# Side-chain changes in an antibody Fv modelled against a staphylococcal cyclophilin-like domain

The target is a cyclophilin-like domain-containing protein from Staphylococcus, and the sequence used may represent only one domain. The binder is an antibody Fv. All structures and effects on binding are computed rather than measured, and may be mistaken.

Target sequence: MTHISLTIQDKTYDATLYDNPTTHQLSTLLPLTITMNELHGNEKYHTLDTTLPTNAEAVRTIKTGDFMLYGDNTLVLFYQDFSTPYTYTKLGKLNDTTDLENLLGHGNVTITISKAE

Starting Fv: VH: EVQLQESGPSLVKPSQTLSLTCSVTGDSIILLDVSWIRKFPGNKLEYMGYIDPFGIIHYHPSLKSRISITRDTSKNQYYLQLNSVTTEDTATYYCASIYDYVWGAGTTVTVSS VL: DIVLTQSPATLSVTPGDSVSLSCRASQSVDSMLHWYQQKSHESPRLLIKYASESMSGIPSRFSGSGSGTDFTLSINSVETEDFGMYFCQQLDEPPWTFGGGTKLEIK

Computed backbone of the complex, before any changes:
């Protein structure tokens, strides 16, 4: 388990990355400052310039703060609880999601992802 | 709200290609997943395939050799092609978004010589 | 492919009756099951998503229950507008197959 930080505007969220080949490769790319785009009123996404290892699985239920990979290059941060038929590679989750939806808003948002120590 | 509407020919001859268009109106800034579903005489529904919001395409294995799903996001249009049709392809064809829970009105296609 | 078996194939009722429609999956689909109503000459209308979540605007007399392989759509006090076809669809494993349908008709 590795800790990372997601900074949105002036608030930093602590996140836990699972221990898998995908998150190991993702960690080599940090820090990242990315613009995440809105999708479906429940998630933000960013398509990377590179690919990551995948282990896509049926997750069925999404929780606010879940952090996942769609396909082999698209980072997804969820900010609603819902059910989905799509498959994802699990990356991690935000440990505290207080005010997350309000801070993300329903448009594009800039997020900085960095290693925590 | 998002609305979907199918269009295309109502009659196609055997061995020809069936081509249908799904037109999207409403909130056009949302990328959709678009599924194609058909209802046969006798009220049986078949899921044919879909294109996800990122343009990744998935086909029912039984149709994979003769189906094509494409899109033009600048026109908010999604397309179905079904090659080498037979009378068994006679059905009402729907486009739908599973993620947005919306269906088009459907278009009936008869395959007959 | 996951097979969905709906029963009964036809259900004849008098308005005011309460009924249950069954959908049985050939393997567990967790709660990844939708229920649709389709009246003559209309497109399918999603009633219940993910086994038990009612769609906005659906009358409260419709409810869904079940998980795994056995699912039920319940209609309390059937109204004349409820007659038509009912389909289940699984969304657990592509292709996202449909059941054969139940026809709800007036007795």
């Amino acid at each position: 388990m590795t800790h990372i930080s997601l900074t949105i505007q002036d608030k930093t969220y602590d996140a836990t990355l699972y221990d898998n080949p995908t998150t190991h490769q993702l960690s080599t790319l940090l820090p990242l400052t990315i613009t995440m785009n809105e999708l479906h009123g429940n998630e933000k996404y960013h398509t990377l310039d590179t690919t990551l290892p995948t282990n896509a699985e049926a997750v069925r239920t999404i929780k606010t703060g879940d952090f996942m990979l769609y396909g082999d290059n698209t980072l997804v941060l969820f900010y609603q609880d819902f059910s989905t038929p799509y498959t994802y590679t699990k990356l991690g989750k935000l440990n505290d999601t207080t005010d997350l939806e309000n801070l993300l808003g329903h448009g594009n948002v800039t997020i900085t992802i960095s290693k925590a120590e | 709200e998002v609305q979907l509407q199918e269009s295309g020919p109502s009659l196609v001859k055997p061995s020809q290609t069936l081509s249908l268009t799904c037109s999207v109106t409403g909130d056009s800034i949302i990328l959709l997943d678009v599924s194609w579903i058909r209802k046969f005489p006798g009220n049986k529904l078949e899921y044919m395939g879909y294109i996800d919001p990122f343009g990744i395409i998935h086909y029912h294995p039984s149709l994979k050799s003769r189906i094509s799903i494409t899109r033009d996001t600048s026109k908010n249009q999604y397309y179905l092609q079904l090659n080498s049709v037979t009378t068994e392809d006679t059905a009402t064809y729907y486009c739908a978004s599973i993620y947005d829970y919306v269906w088009g009105a459907g278009t009936t296609v008869t395959v007959s010589s | 492919d996951i097979v969905l078996t709906q029963s009964p194939a036809t259900l004849s009722v008098t308005p005011g009756d309460s009924v249950s429609l069954s959908c049985r999956a050939s393997q567990s689909v967790d709660s990844m099951l939708h229920w649709y109503q389709q009246k003559s000459h209309e497109s399918p209308r999603l009633l219940i998503k993910y086994a038990s979540e009612s769609m906005s605007g659906i009358p409260s007399r419709f409810s869904g229950s079940g998980s795994g392989t056995d699912f039920t759509l319940s209609i309390n006090s059937v109204e004349t507008e409820d007659f038509g076809m009912y389909f289940c669809q699984q969304l657990d494993e592509p292709p996202w197959t449909f059941g054969g349908g139940t026809k709800l008709e007036i007795k």

The site comprises strand residues L39, N42, Y45, Y70, T74 and Y88, and loop residues H40, R60 and F82 to Y86. Target residues carry no prefix, while H: and L: mark the binder's heavy and light chains. Each chain is numbered sequentially, without an antibody numbering scheme.

Initially, CDR-H2 lies against L39, Y45, Y70 and T74, CDR-H3 meets H40, F82 and Y86, and the light chain covers R60, S83 and P85. Each variant is built from and compared with the current lead, beginning with the starting Fv.

## 1. H:Y99E and L:L91D

This variant is predicted to bind the target worse and is set aside. In CDR-H3, H:Y99 packs against H40, F82 and Y86 and hydrogen-bonds to N42 and E43. Glutamate gains a hydrogen bond to H40 but loses F82, N42 and E43. In CDR-L3, L:D91 still touches P85, placing a charge against a nonpolar ring. Either change could be costly.

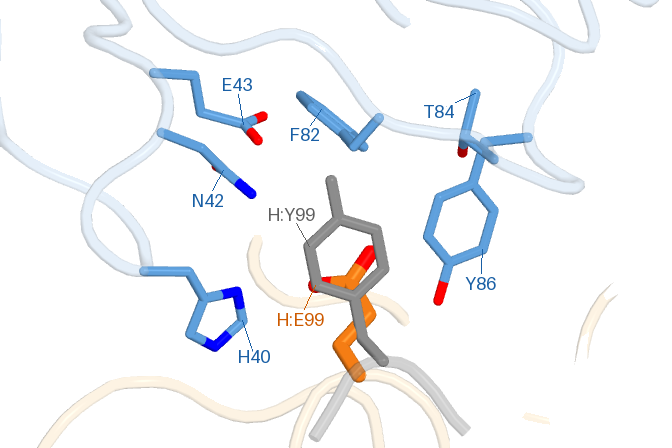
H:Y99E near H40, F82 and Y86, with the old side chain gray, the new one orange and target residues blue. These views use one predicted model apiece and draw its polar contacts as dashes; the text follows the consensus of the predictions, so the two can differ.

## 2. H:I30E and H:I56Q

Think of this pair as a predicted upgrade to binding; it becomes the current lead. H:I30 in CDR-H1 has no stable contact, whereas glutamate reaches L39 and hydrogen-bonds to the H40 backbone, perhaps outweighing repulsion from nearby E38. H:Q56 in CDR-H2 grazes Y70, as isoleucine did, and also G71. Elsewhere, H:P53 gains contact with Y86, and H:Y99 loses its bonds to N42 and E43.

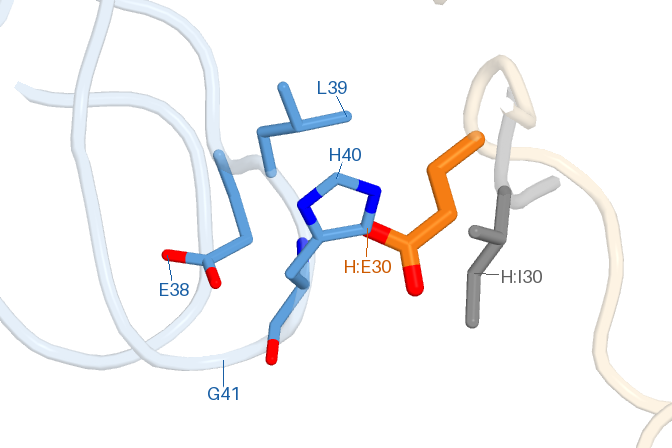
H:I30E beside E38, L39 and H40.

## 3. H:F54H and L:P94L

With these changes, affinity is expected to decrease, and the lead stands. H:F54 in CDR-H2 rests against L39, Y45, Y70 and T74. The smaller, more polar histidine hydrogen-bonds to E43 but gives up L39, and H:P53 leaves Y86. L:94 makes no lasting contact either way, although removing a proline could loosen CDR-L3.

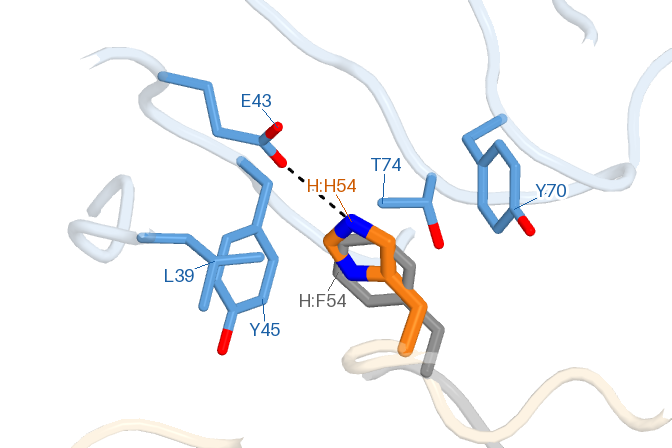
H:F54H among L39, E43, Y45, Y70 and T74.

## 4. H:F54H and H:Y99E

Here the model predicts far worse binding, so neither change is kept. Histidine again loses L39. H:E99 bonds to H40 but forfeits the tyrosine's contact with F82 and the hydrogen bond it makes to T84 in this lead. Weakening both aromatic contacts together plausibly explains the large drop.

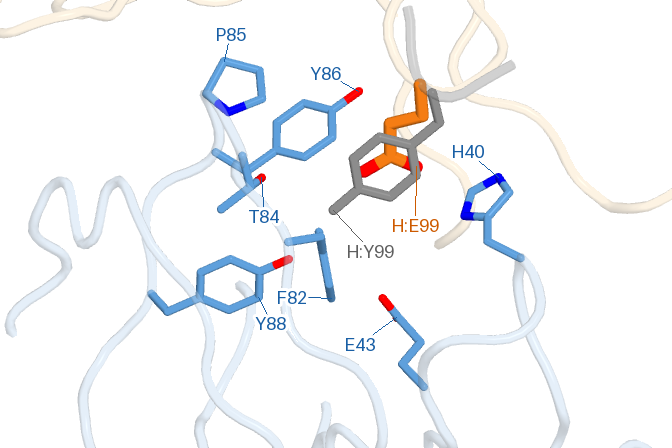
H:Y99E with H40, F82, T84 and Y86.

## 5. L:D30Y and L:S52T

These changes amount to a computed upgrade and are carried forward. In CDR-L1, tyrosine gives up the aspartate's salt bridge to R60 but still packs against it. An aromatic ring can lie favorably along arginine, and L:D92 already supplies a countercharge. L:52 in CDR-L2 stays off the target, though its contribution cannot be separated. H:E30 loses its bond to the H40 backbone.

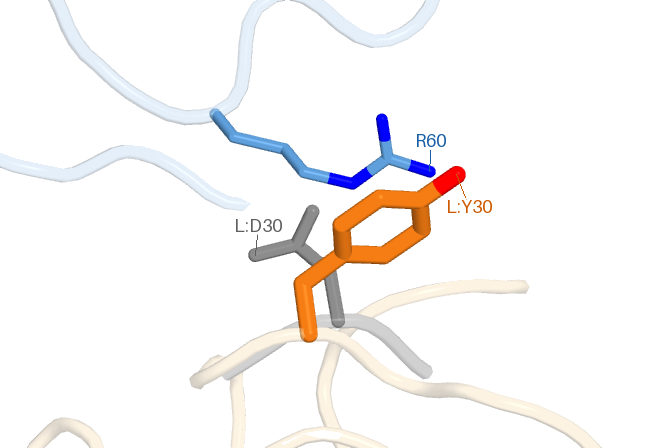
L:D30Y next to R60.

## 6. H:Y50F and L:M32R

Given this pair, affinity will probably fall sharply, and the lead is unchanged. H:Y50 in CDR-H2 normally packs against Y86, and L:M32 in CDR-L1 against R60 and P85. The variant cannot be placed reliably on the target, so its contacts are unknown. Repulsion between the new arginine and R60 is plausible, but the missing tyrosine hydroxyl may also matter.

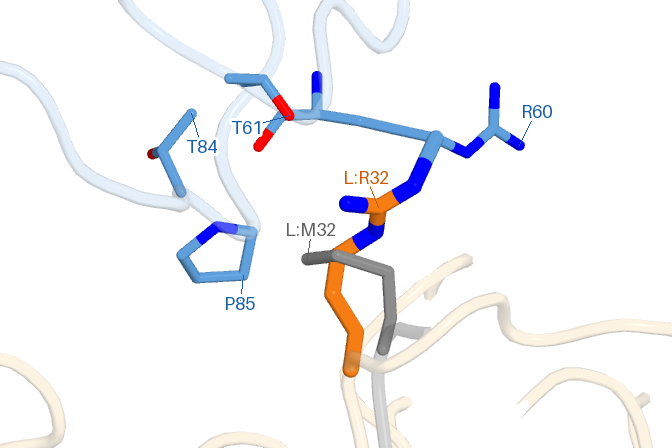
L:M32R with R60, T84 and P85.

## 7. L:Y30E and L:D92W

The prediction for this variant is much weaker binding, and it is dropped. L:W92 in CDR-L3 packs against R60 and bonds to it through the backbone, but the aspartate's salt bridge is gone. L:E30 does not replace that bridge, and both it and L:M32 lose touch with R60. Added bulk seems a poor substitute for the original arrangement.

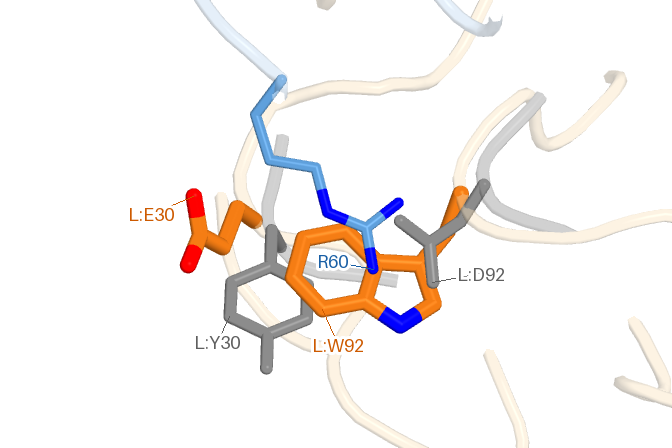
L:D92W and L:Y30E around R60.

## 8. H:Y50W and L:Y50H

Think of these changes as a large predicted downgrade; neither is retained. In CDR-L2, histidine still touches S83 but lacks the tyrosine's hydrogen bond to its backbone, probably for want of reach. H:W50 keeps contact with Y86, while L:W96 loses it, possibly crowded by the larger ring. L:M32 gains contact with T84.

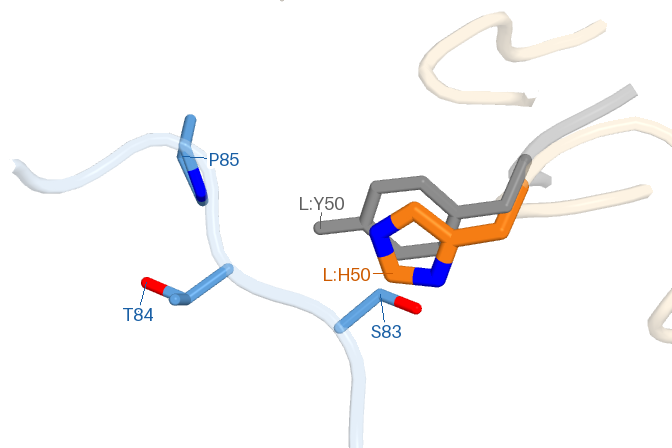
L:Y50H alongside S83, T84 and P85.

## 9. H:D52A and H:F54H

With both changes in CDR-H2, affinity is expected to decline, so the lead stays. Alanine touches Y70 and Y86 but cannot reproduce the aspartate's hydrogen bond to the Y70 hydroxyl. Histidine once more loses L39. Closer packing of H:Q56 against Y70 apparently does not compensate.

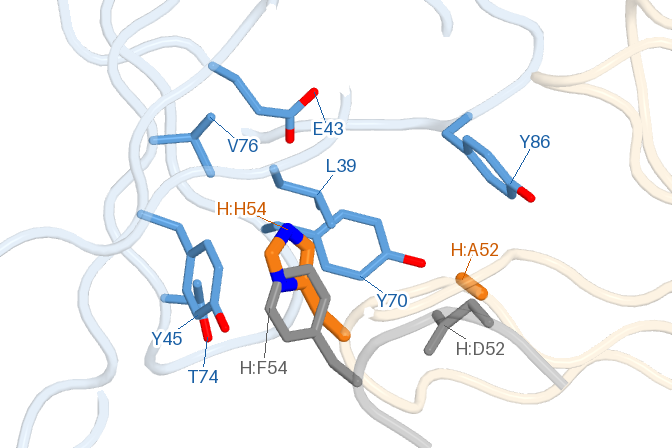
H:F54H and H:D52A near L39, Y45, Y70 and Y86.

## 10. H:L31W and L:L91Y

This variant binds far worse in the model and is discarded. H:W31 in CDR-H1 preserves the leucine's contacts with L39 and Y45 and adds a hydrogen bond to Y45. L:Y91 still meets P85, but L:W96 loses Y86. The contacts do little to explain so large a loss, though the bulkier rings may strain the fit.

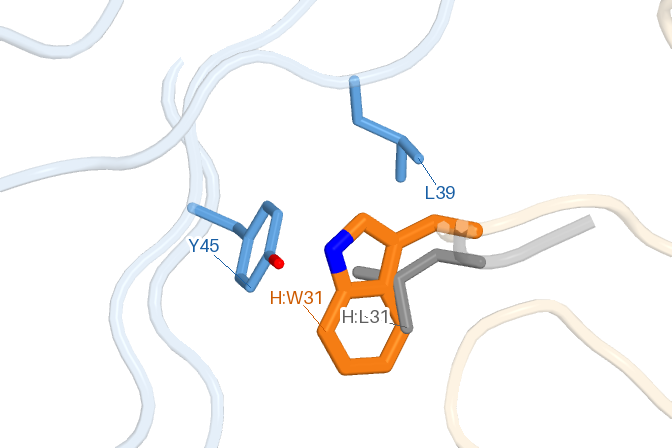
H:L31W against L39 and Y45.

## 11. H:P53A and H:I57T

This pair is a predicted upgrade and becomes the current lead. Both positions lie in CDR-H2. Alanine keeps the proline's contact with L39 and releases Y86, while H:57 remains off the target. H:D33 in CDR-H1 now packs against Y86 and hydrogen-bonds to both H40 and Y86. The loop changes may let this aspartate settle in, although neither is tested alone.

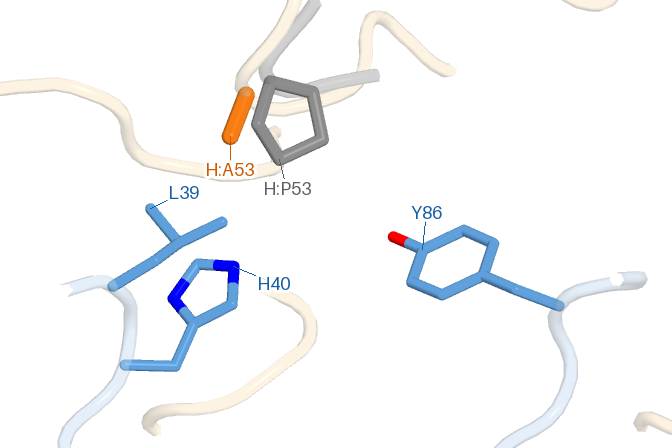
H:P53A with L39, H40 and Y86.

## 12. H:S28P and H:F54H

In this case affinity will probably stay about the same, and the lead is retained. H:28 in CDR-H1 has no stable contact as serine or proline. Histidine keeps Y45 and Y70 but loses L39 and T74. Those contacts may be dispensable in this lead, or the proline may offset their loss, so the earlier declines cannot simply be assigned to H:F54H.

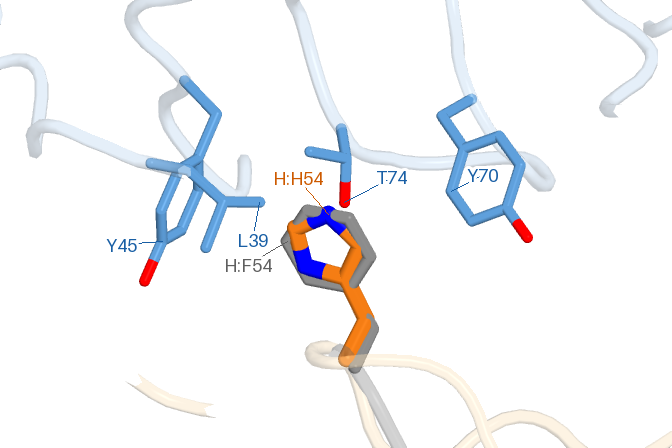
H:F54H amid L39, Y45, Y70 and T74.

## 13. H:D52A and L:S54L

Weaker binding is predicted for this variant, which is not adopted. Alanine again trades the hydrogen bond to Y70 for nonpolar contact with Y70 and Y86, while H:F54 gains V76 and H:Q56 packs against Y70. Since L:54 in CDR-L2 stays away from the target, the lost hydrogen bond is the likelier cause.

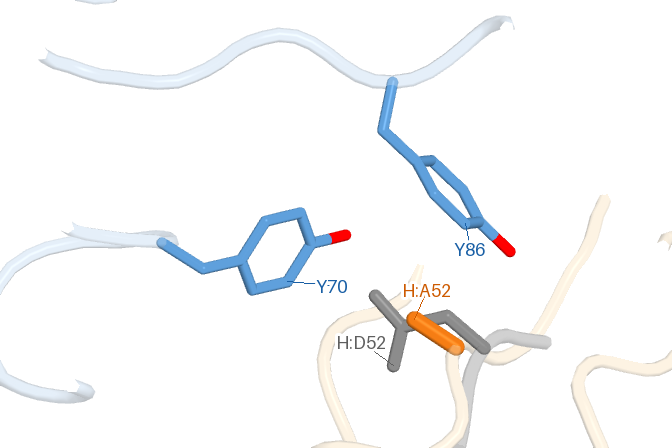
H:D52A beside Y70 and Y86.

## 14. H:A53H and L:W96V

These changes represent a large computed downgrade and go no further. Histidine adds Y45 to the alanine's contact with L39, but valine in CDR-L3 loses the tryptophan's contact with P85. H:D33 loses its H40 bond and Y86 packing, and H:Y99 leaves F82. Crowding at H:53 or a cavity at L:96 could disturb the centre of the interface.

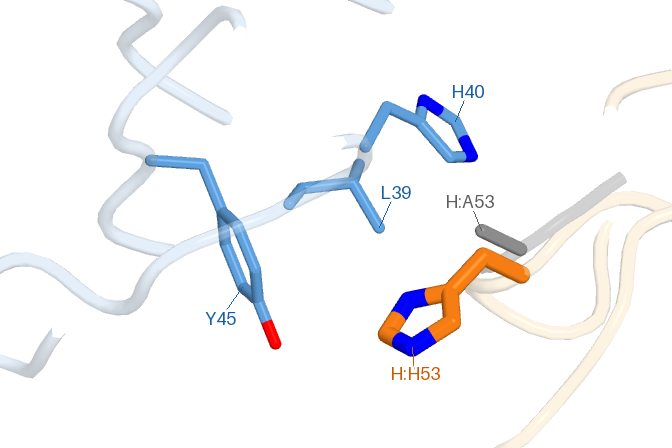
H:A53H near L39, H40 and Y45.

## 15. H:D33F and L:W96E

With this pair, affinity is expected to drop steeply, leaving the lead in place. Phenylalanine touches H40 and Y86 but cannot make the aspartate's hydrogen bonds to them. L:E96, like valine, fails to hold P85, and H:Y99 again loses F82. That shared pattern suggests the tryptophan supports the surrounding packing.

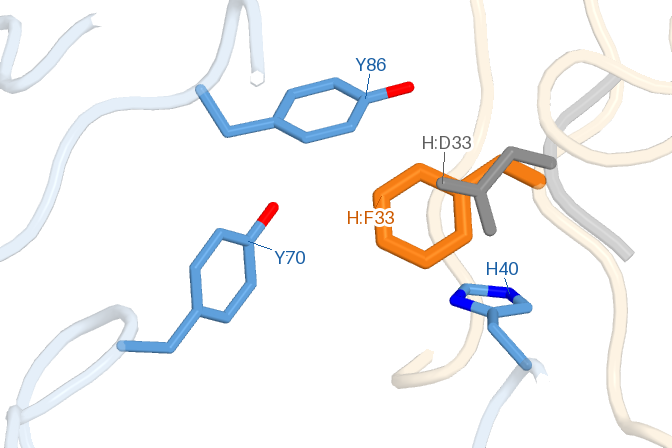
H:D33F with H40, Y70 and Y86.

## 16. L:Y30E and L:L91W

The model has this variant binding worse, so it is passed over. Unlike in variant 7, L:E30 packs against R60 and forms a salt bridge, while L:W91 keeps the leucine's contact with P85. The contacts alone do not explain the decline. R60 may prefer a ring here, or tryptophan may be too large at L:91.

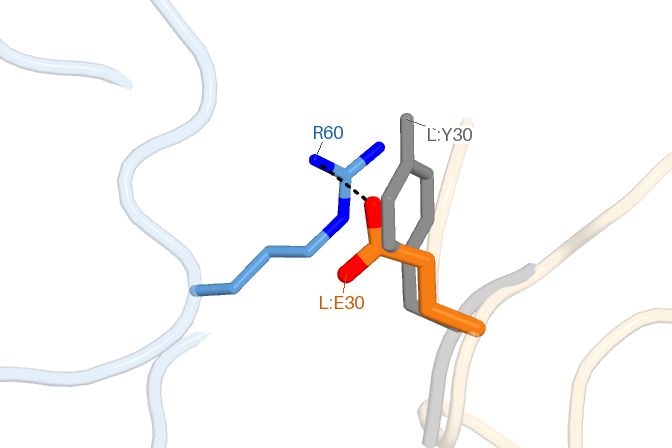
L:Y30E facing R60.

## 17. H:Y50I and L:L91I

Think of this pair as a predicted downgrade; the lead holds. H:I50 still meets Y86, though without an aromatic ring. L:I91 only brushes P85, and H:Y99 loses F82. Isoleucine branches closer to the backbone than leucine, so shape may matter at L:91 as well as hydrophobicity.

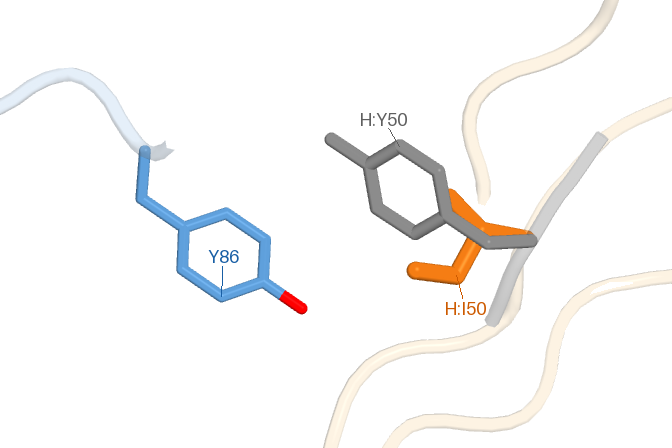
H:Y50I next to Y86.

## What the predictions favor

The best design is variant 11, which carries H:I30E, H:P53A, H:I56Q, H:I57T, L:D30Y and L:S52T. It is predicted to bind far better than the starting Fv, with a confidently modelled interface.

Final Fv: VH: EVQLQESGPSLVKPSQTLSLTCSVTGDSIELLDVSWIRKFPGNKLEYMGYIDAFGQTHYHPSLKSRISITRDTSKNQYYLQLNSVTTEDTATYYCASIYDYVWGAGTTVTVSS VL: DIVLTQSPATLSVTPGDSVSLSCRASQSVYSMLHWYQQKSHESPRLLIKYATESMSGIPSRFSGSGSGTDFTLSINSVETEDFGMYFCQQLDEPPWTFGGGTKLEIK

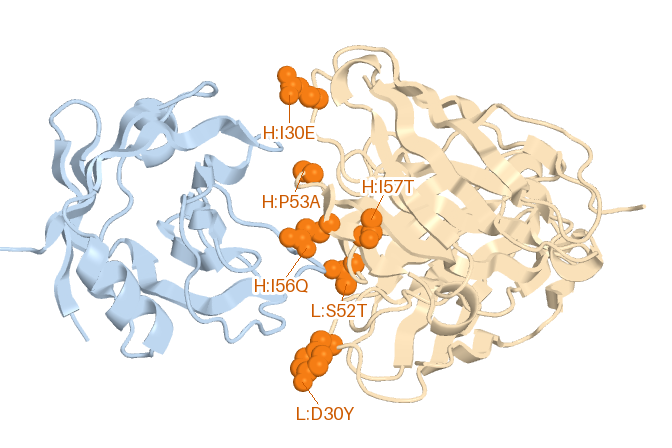
The final complex, with the target pale blue, the binder pale orange and side chains that differ from the start as orange spheres.

Because every variant contains paired changes, preferences at single positions remain inferences. Around H40, F82 and Y86, the predictions favor aromatic packing from H:Y99 and H:Y50, with the small hydrogen-bonding H:D33. Y70 is well served by the carboxylate of H:D52. The neighbouring L39 and Y45 surface suits a small residue at H:53 and a ring at H:54, where histidine is tolerated in one setting but never accompanies an improvement.

On the light chain, the favored arrangement covers P85 with the nonpolar L:M32, L:L91 and L:W96, and reaches the S83 backbone with L:Y50. R60 appears to want both a countercharge, L:D92, and an aromatic neighbour, L:Y30.

The models argue against charges beside P85, an acid in place of H:Y99, extra bulk at L:91, and exchanging the aspartates at H:33, H:52 or L:92 for nonpolar side chains. An added hydrogen bond or salt bridge does not by itself secure a predicted gain, particularly when existing packing is lost.